The surface this binder covers lies on a fibronectin type-III domain of human usherin and is made mostly of β-strands, with short stretches of loop beside them. It offers aliphatic and aromatic side chains, along with backbone groups available for hydrogen bonding.

Target sequence: GVPAPKAHSYSPDSFNVSWTEPEYPNGVITSYGLYLDGILIHNSSELSYRAYGFAPWSLHSFRVQACTAKGCALGPLVENRTLEAPPE

Starting design, a helical minibinder of 91 residues: SKKQAIKILKQMRNQVLRQAKKVKNARDFLKLLKKARTIGRVLVVNFKEYFSKKEVRAMRKMLRKIRRAMKNDKLLRKMMKEVKKAAAKLQ

Predicted structure:
């Protein structure tokens, strides 16, 4: 099925998110949709996305949807937290 | 591209509105606003090169309005009412 993405935070305001093609694509993959906290934020044929604008020490979920001409499948969720920052 | 950015922003707005239809109380609406603000900030930061200064300023103004509503129950309840009304029109 569609794999869970890998989501890593390298600064308090960002995530690097990456994923792989499904083991069994059952056709030509036309697009990947990246969901942040249940909401689509990115759609492309690429296998990664770098997102900025997060609050420090915030927990977020990511999922990938892979689509062929015949439809889409949504993969499992991963959760991770942005890095800490000094108090304000 | 600007076309792709606008499409994603519209999809995000519609998804938030659909979730807002299901929200029954201010506490759950606050949770939705927290998610929406974070996603909105992410999109603005990553898409700002595709938009004019005026457009980015308007997007940031909306994010500030959301932040103020997250901190003030009166504003939160007012925004909940407005968002639910907008969601009903979307169908």
């Amino acid at each position: 099925g569609v794999p869970a993405p890998k989501a890593h935070s390298y600064s308090p305001d960002s995530f690097n998110v990456s994923w792989t093609e499904p083991e069994y694509p059952n056709g030509v993959i036309t697009s990947y949709g990246l969901y942040l906290d249940g909401i689509l934020i990115h759609n492309s044929s690429e296998l990664s996305y770098r997102a900025y604008g997060f609050a420090p020490w915030s927990l977020h979920s990511f999922r990938v949807q892979a689509c062929t001409a015949k439809g889409c499948a949504l993969g499992p969720l991963v959760e991770n937290r942005t890095l800490e920052a000094p108090p304000e | 591209s600007k076309k792709q950015a606008i499409k994603i922003l519209k999809q995000m707005r519609n998804q938030v509105l659909r979730q807002a239809k299901k929200v029954k109380n201010a506490r759950d609406f606050l949770k939705l606003l927290k998610k929406a603000r974070t996603i909105g900030r992410v999109l603005v930061v990553n898409f700002k090169e595709y938009f004019s200064k005026k457009e980015v300023r308007a997007m940031r103004k909306m994010l500030r309005k959301i932040r103020r509503a997250m901190k003030n129950d009166k504003l939160l309840r007012k925004m909940m009412k407005e968002v639910k009304k907008a969601a009903a029109k979307l169908q």

One part of the target site runs from Y35 to N43, turning at D37 and G38. The other runs from Y49 to A55, with H60 nearby. At the start, binder helix 1 lies along target residues I39 to H42, while helix 2 reaches across both parts. Every complex described here is a model, and every outcome is a prediction drawn from such models, not a measurement. Each design is built on, and compared with, the best one so far, called the incumbent.

The first design carries F47V in helix 2, and predicted binding is unchanged. The phenylalanine only grazes target I41, and the shorter valine makes no lasting contact, so the ring appears to contribute little. The starting design remains the incumbent, since a tie does not displace it.

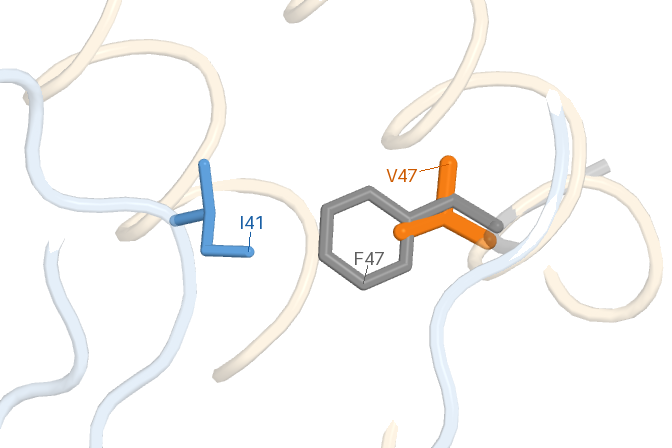
F47V beside target I41, with the old side chain in gray, the new one in orange and the target in blue. Only one of the repeated predictions is pictured each time, with dashes for its possible hydrogen bonds; the text counts only contacts that most of the models share.

M79L, in helix 4, is predicted to be tolerated, with no gain. Neither methionine nor leucine engages the target, and exchanging similar hydrophobic residues outside the interface plausibly disturbs little. M79 stays.

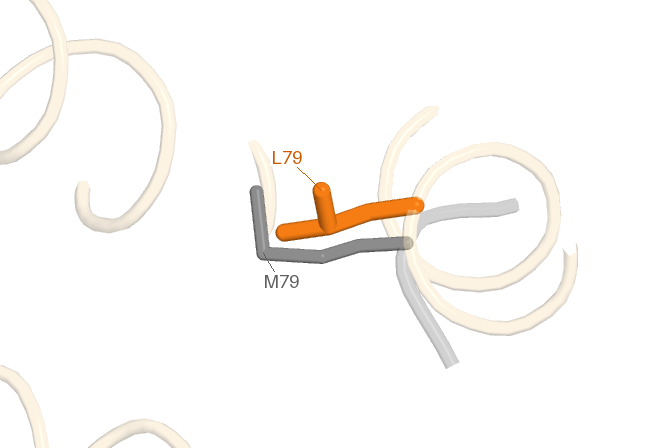
M79L, with no target residue near enough to be drawn.

With M12W in helix 1, the design is predicted to bind about as tightly as before. Tryptophan rests against target I39 just as methionine does, and binder Q4 picks up a contact with target N43. The extra bulk brings no evident benefit and is not kept.

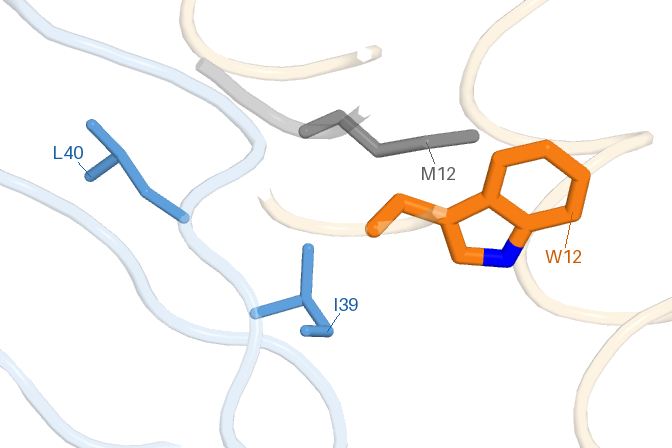
M12W with target I39 and L40.

Combining Q11K and M12Q reduces predicted binding. In the incumbent, binder Q11 brushes target L40 and binder M12 covers target I39. The variant cannot be placed reliably, so its contacts are unknown. A polar amide may be a poor neighbor for isoleucine, but the added lysine could also be responsible. Both substitutions are dropped.

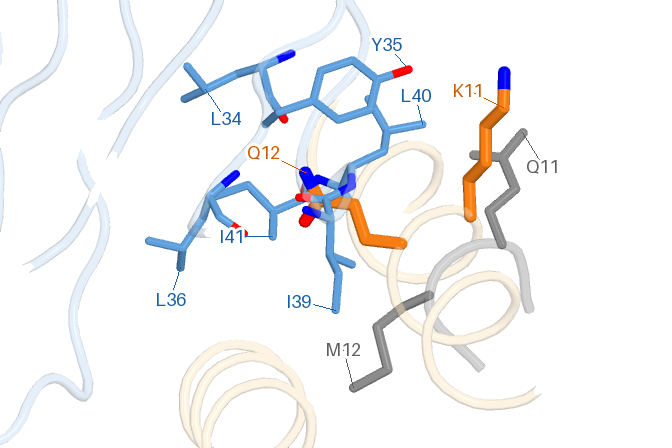
Q11K and M12Q laid onto the incumbent's pose, near target residues including I39, L40 and I41.

The helix 2 pair T38H and R41S is computed to be unfavorable. Binder T38 sits against target F54 and H60, and binder R41 hydrogen-bonds to the backbone of target G53. Histidine may crowd the two rings, or serine may be too short to reach the backbone, but the variant's pose is too uncertain to tell. The incumbent stands.

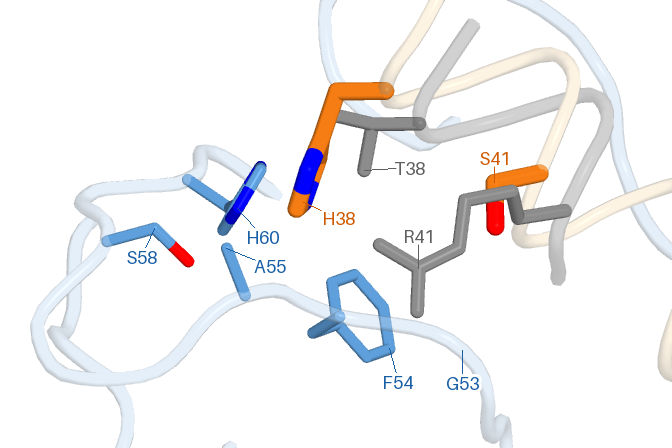
T38H and R41S with target G53, F54, A55, S58 and H60.

The design with I6L and I39A is predicted to bind much more tightly. Binder position 6 makes no persistent target contact with either residue. At binder position 39, isoleucine meets target L36 and I39, whereas alanine meets only target I39. Binder I8 also loses its contacts with target I41 and H42, so added contact cannot explain the gain. A smaller side chain may let helix 2 settle more comfortably against the strands, although a contribution from I6L cannot be excluded. Both substitutions pass into the new incumbent.

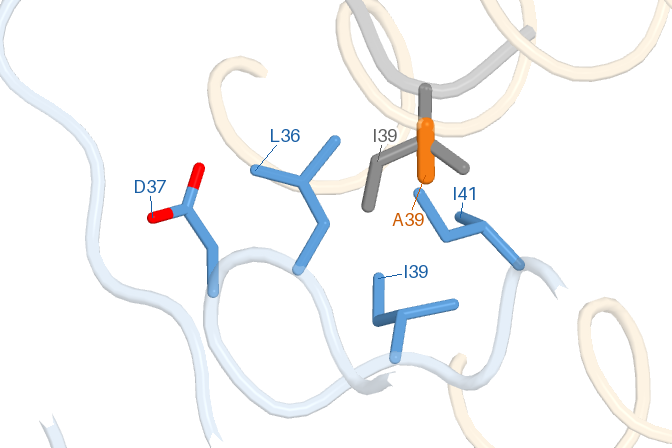
Binder I39A with target L36, D37, I39 and I41.

A36M leaves predicted binding essentially the same. Methionine, despite its length, only skims target I39, as alanine does. Binder I8 regains its contacts with target I41 and H42 without a net benefit, and A36 is retained.

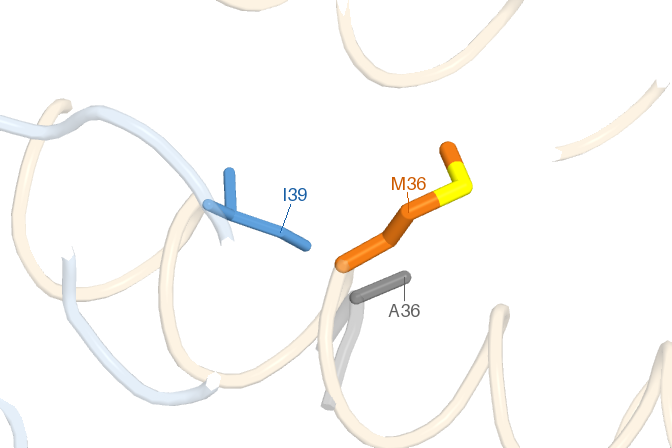
A36M beside target I39.

Q4K together with A39T is predicted to be damaging. Binder position 4 goes from no stable contact to a light touch on target N43 and S44. The threonine reaches target I41 as well as I39, and binder I8 also meets target I41. Meanwhile, binder N46 trades its hydrogen bond with target Y49 for one with the backbone of target Y52. A branched, partly polar residue may fit poorly among the target's isoleucines, though the two substitutions cannot be separated. Neither is kept.

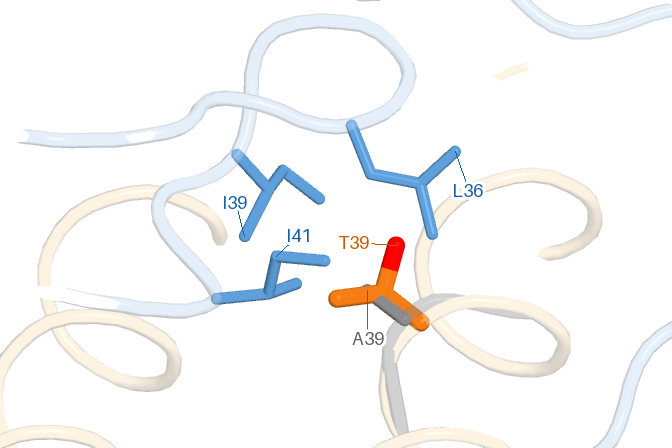
A39T with target L36, I39 and I41.

R41E is computed to be neutral. The arginine's hydrogen bond to the backbone of target G53 disappears, as expected for a carboxylate that cannot donate one, and glutamate makes only a glancing contact there. Neither that bond nor the positive charge seems essential. The incumbent keeps R41.

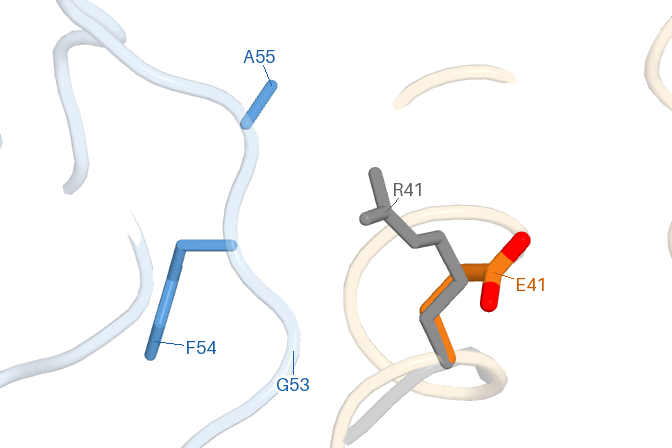
R41E with target G53, F54 and A55.

Predicted binding is improved by Q19F in helix 1. Glutamine has no regular partner on the target, while phenylalanine just reaches target G38 and I39, and binder I8 again meets target I41 and H42. The ring may shelter the edge of the hydrophobic patch or adjust how helix 1 sits, although such light contact is only a partial explanation. This design becomes the incumbent.

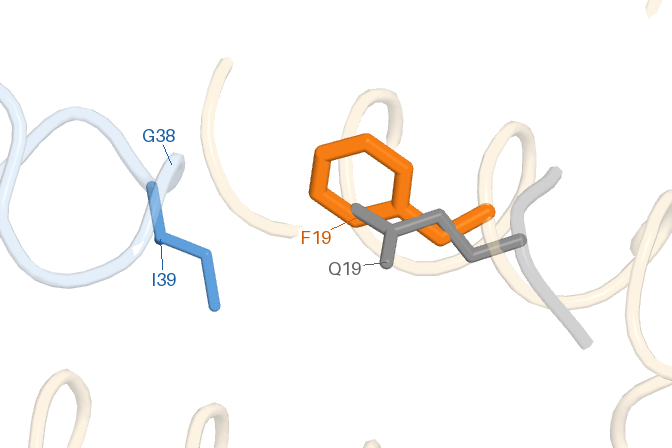
Q19F with target G38 and I39.

A design bearing Q11M and N46G is predicted to bind far more weakly. In the incumbent, binder Q11 lies against target L40, and binder N46 both touches and hydrogen-bonds to target Y49. No dependable complex emerges for the variant. Glycine removes the amide and tends to loosen helices, which could account for the loss, but Q11M may share in it. Both are discarded.

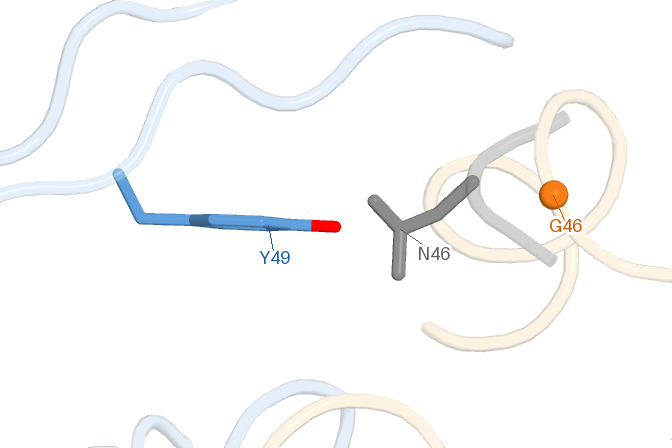
N46G laid onto the incumbent's pose, beside target Y49.

F19Y with A36R is computed to be strongly unfavorable. Binder F19 and A36 both sit at the fringe of target I39, with F19 also near target G38. The variant's placement is unresolved. A hydroxyl or a long charged side chain may be unwelcome beside this nonpolar spot, and the pair does not show which matters. The incumbent is unchanged.

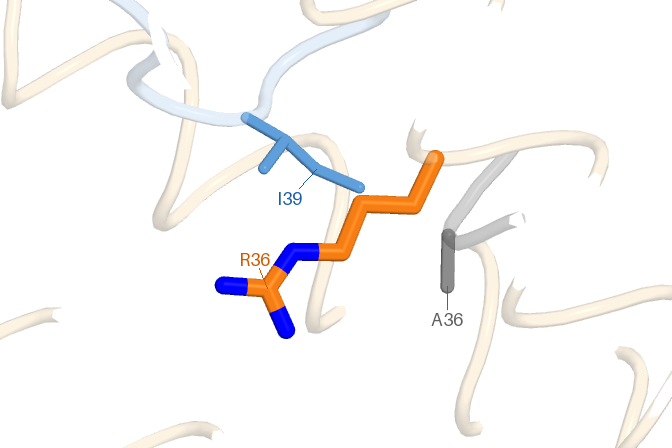
A36R laid onto the incumbent's pose, beside target I39.

The combination of Q15D and L43F is predicted to be advantageous. Binder Q15 contacts target Y35 and I39 and hydrogen-bonds to the backbone of target G38 and L40. The shorter aspartate keeps just the I39 contact and the L40 bond. Binder L43 touches target I41, but phenylalanine in its place has no consistent target contact. Elsewhere, binder V16 now meets target I39, and binder N46 loses its hydrogen bond to target Y49. A short hydrogen-bond acceptor might draw helix 1 closer, or the phenylalanine might improve the binder's own packing. Both are carried forward in the new incumbent.

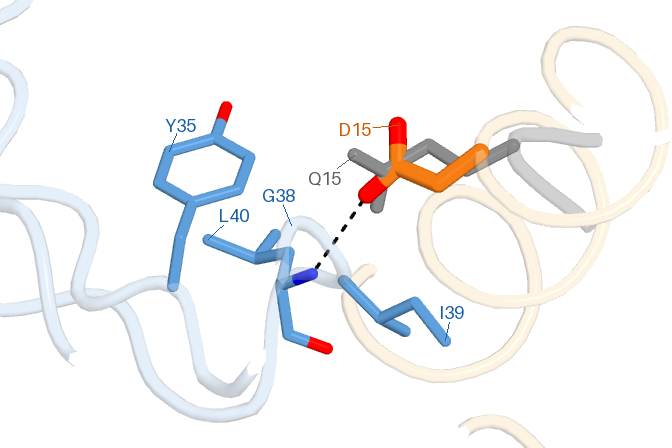
Q15D with target Y35, G38, I39 and L40.

When A36V and V45Y are introduced, predicted binding holds level. Binder position 36 stays at the margin of target I39. The tyrosine lies on target Y52 and G53, as binder V45 does, and binder V42 adds a contact with target L36. There seems to be room for a ring at binder position 45, but the pair earns no place in the incumbent.

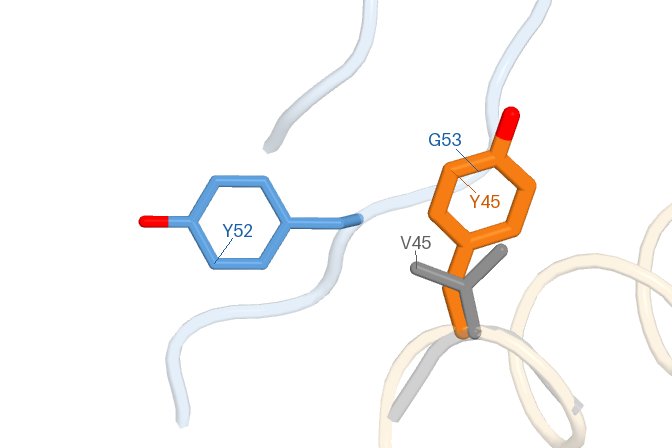
V45Y with target Y52 and G53.

I8F plus V42A sharply reduces predicted binding. Binder I8 normally rests on target I41 and H42, and binder V42 on target G53 and F54. The variant has no trustworthy pose from which to read new contacts. The ring may be too bulky for the first site, the alanine may leave a gap at the second, or both. Neither is adopted.

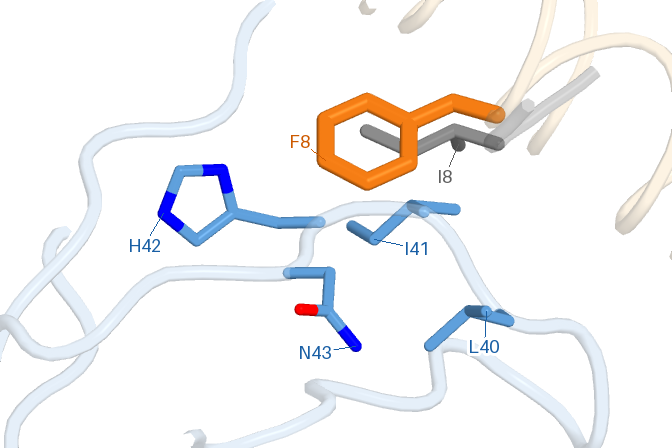
I8F with target L40, I41, H42 and N43.

D15Y and N46A together are predicted to be severely damaging. Tyrosine contacts target G38 and I39 but lacks the aspartate's bond to the target L40 backbone. Binder N46, which in this incumbent touches target Y49 and Y52 and bonds to the Y52 backbone, gives way to an alanine that scarcely reaches Y49. Binder V16, F19 and V45 lose contact with target I39, G38 and G53 respectively, although binder I8 gains target L40. Removing a polar anchor from each helix plausibly unseats the interface, and the incumbent stays.

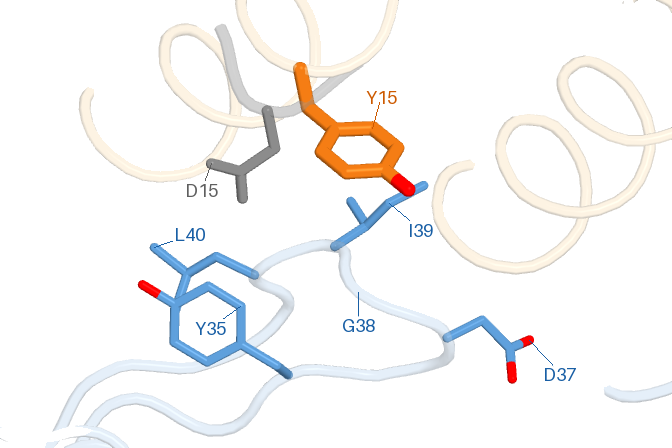
D15Y with target Y35, D37, G38, I39 and L40.

With D15L alone, the design is predicted to bind more weakly. Leucine keeps the contact with target I39 and adds target Y35, while binder V42 and N46 gain target L36 and A51 respectively. The hydrogen bond to the target L40 backbone is gone, however. Covering a backbone polar group without supplying a partner is generally costly, and this single substitution suggests that extra nonpolar contact does not repay that cost. D15 is retained.

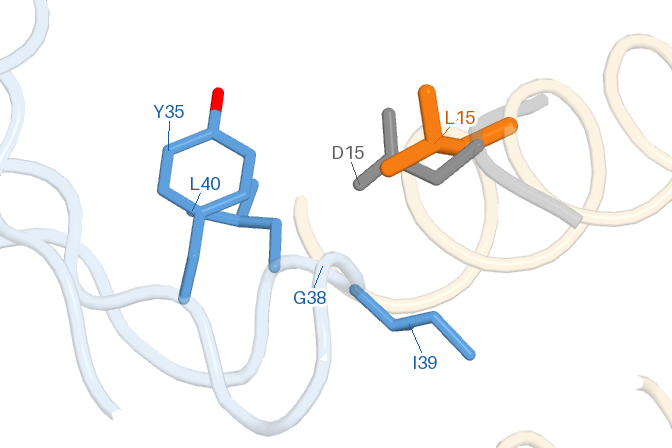
D15L with target Y35, G38, I39 and L40.

Pairing A39T with V45W is computed to be highly unfavorable. Threonine meets target L36 and I41 in addition to I39, and tryptophan keeps the valine's partners, target Y52 and G53. Binder F19 and V42 gain contacts with target I39 and L36 respectively, while binder R41 loses its bond to the target G53 backbone. Added bulk at either position may displace helix 2, even as the contacts multiply. The pair is set aside.

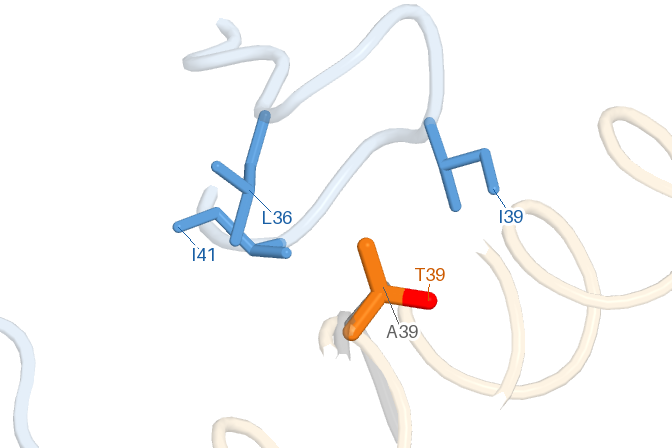
A39T among target L36, I39 and I41.

Predicted binding is reduced by V42I with K53S. Isoleucine touches target G53 and F54, as valine does, but binder V45 loses its contact with target G53. Binder position 53, in helix 3, engages the target with neither residue. The extra carbon may lift helix 2 a little, though an indirect effect of K53S remains possible. The incumbent holds.

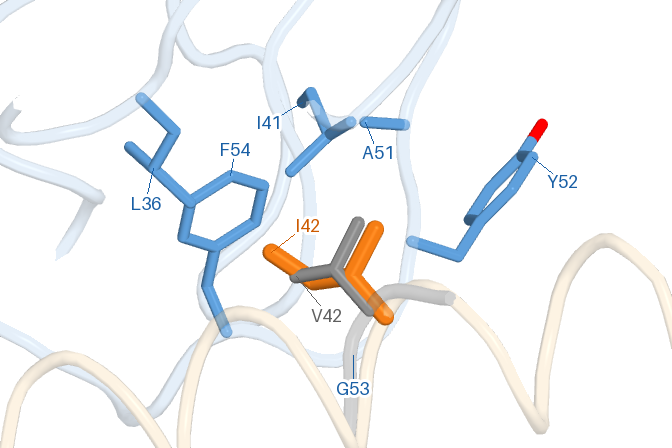
V42I with target L36, I41, A51, Y52, G53 and F54.

The best design overall carries I6L, Q15D, Q19F, I39A and L43F. Its interface is modeled with confidence, and it is predicted to bind much more tightly than the starting design.

Final sequence: SKKQALKILKQMRNDVLRFAKKVKNARDFLKLLKKARTAGRVFVVNFKEYFSKKEVRAMRKMLRKIRRAMKNDKLLRKMMKEVKKAAAKLQ

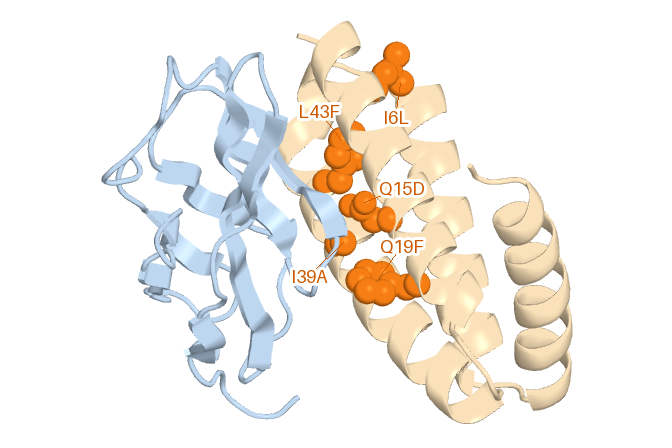
The whole final complex, with the target in pale blue, the binder in pale orange and the side chains that differ from the start as orange spheres.

Against this target, the predictions favor a close, mostly nonpolar fit around target I39, supported by hydrogen bonds to the strand backbones. Binder M12, D15, V16 and A39 surround that isoleucine, and a phenylalanine at binder position 19 is favored beside the neighboring turn. Binder position 15 does best with a polar residue that bonds to the target L40 backbone, as aspartate and glutamine do. Binder I8 and Q11 extend the interface along target L40 to H42.

On helix 2, the predictions favor a small alanine at position 39, a compact valine at 42 against target G53 and F54, and an asparagine at 46 beside target Y49 and Y52, with binder T38 left against target F54 and H60. These preferences come from paired substitutions, so each is provisional. Binder positions 41 and 47 are more forgiving, and position 45 appears to accept tyrosine as well as valine.

The predictions argue against trading the polar residues at binder positions 15 and 46 for ones that lose their hydrogen bonds. More tentatively, they disfavor enlarging binder positions 8, 38, 39 and 42, shrinking 42, placing tryptophan at 45, or adding polarity at 12, 19 and 36. On this surface, fit and backbone pairing appear to be better guides to predicted binding than the sheer amount of contact.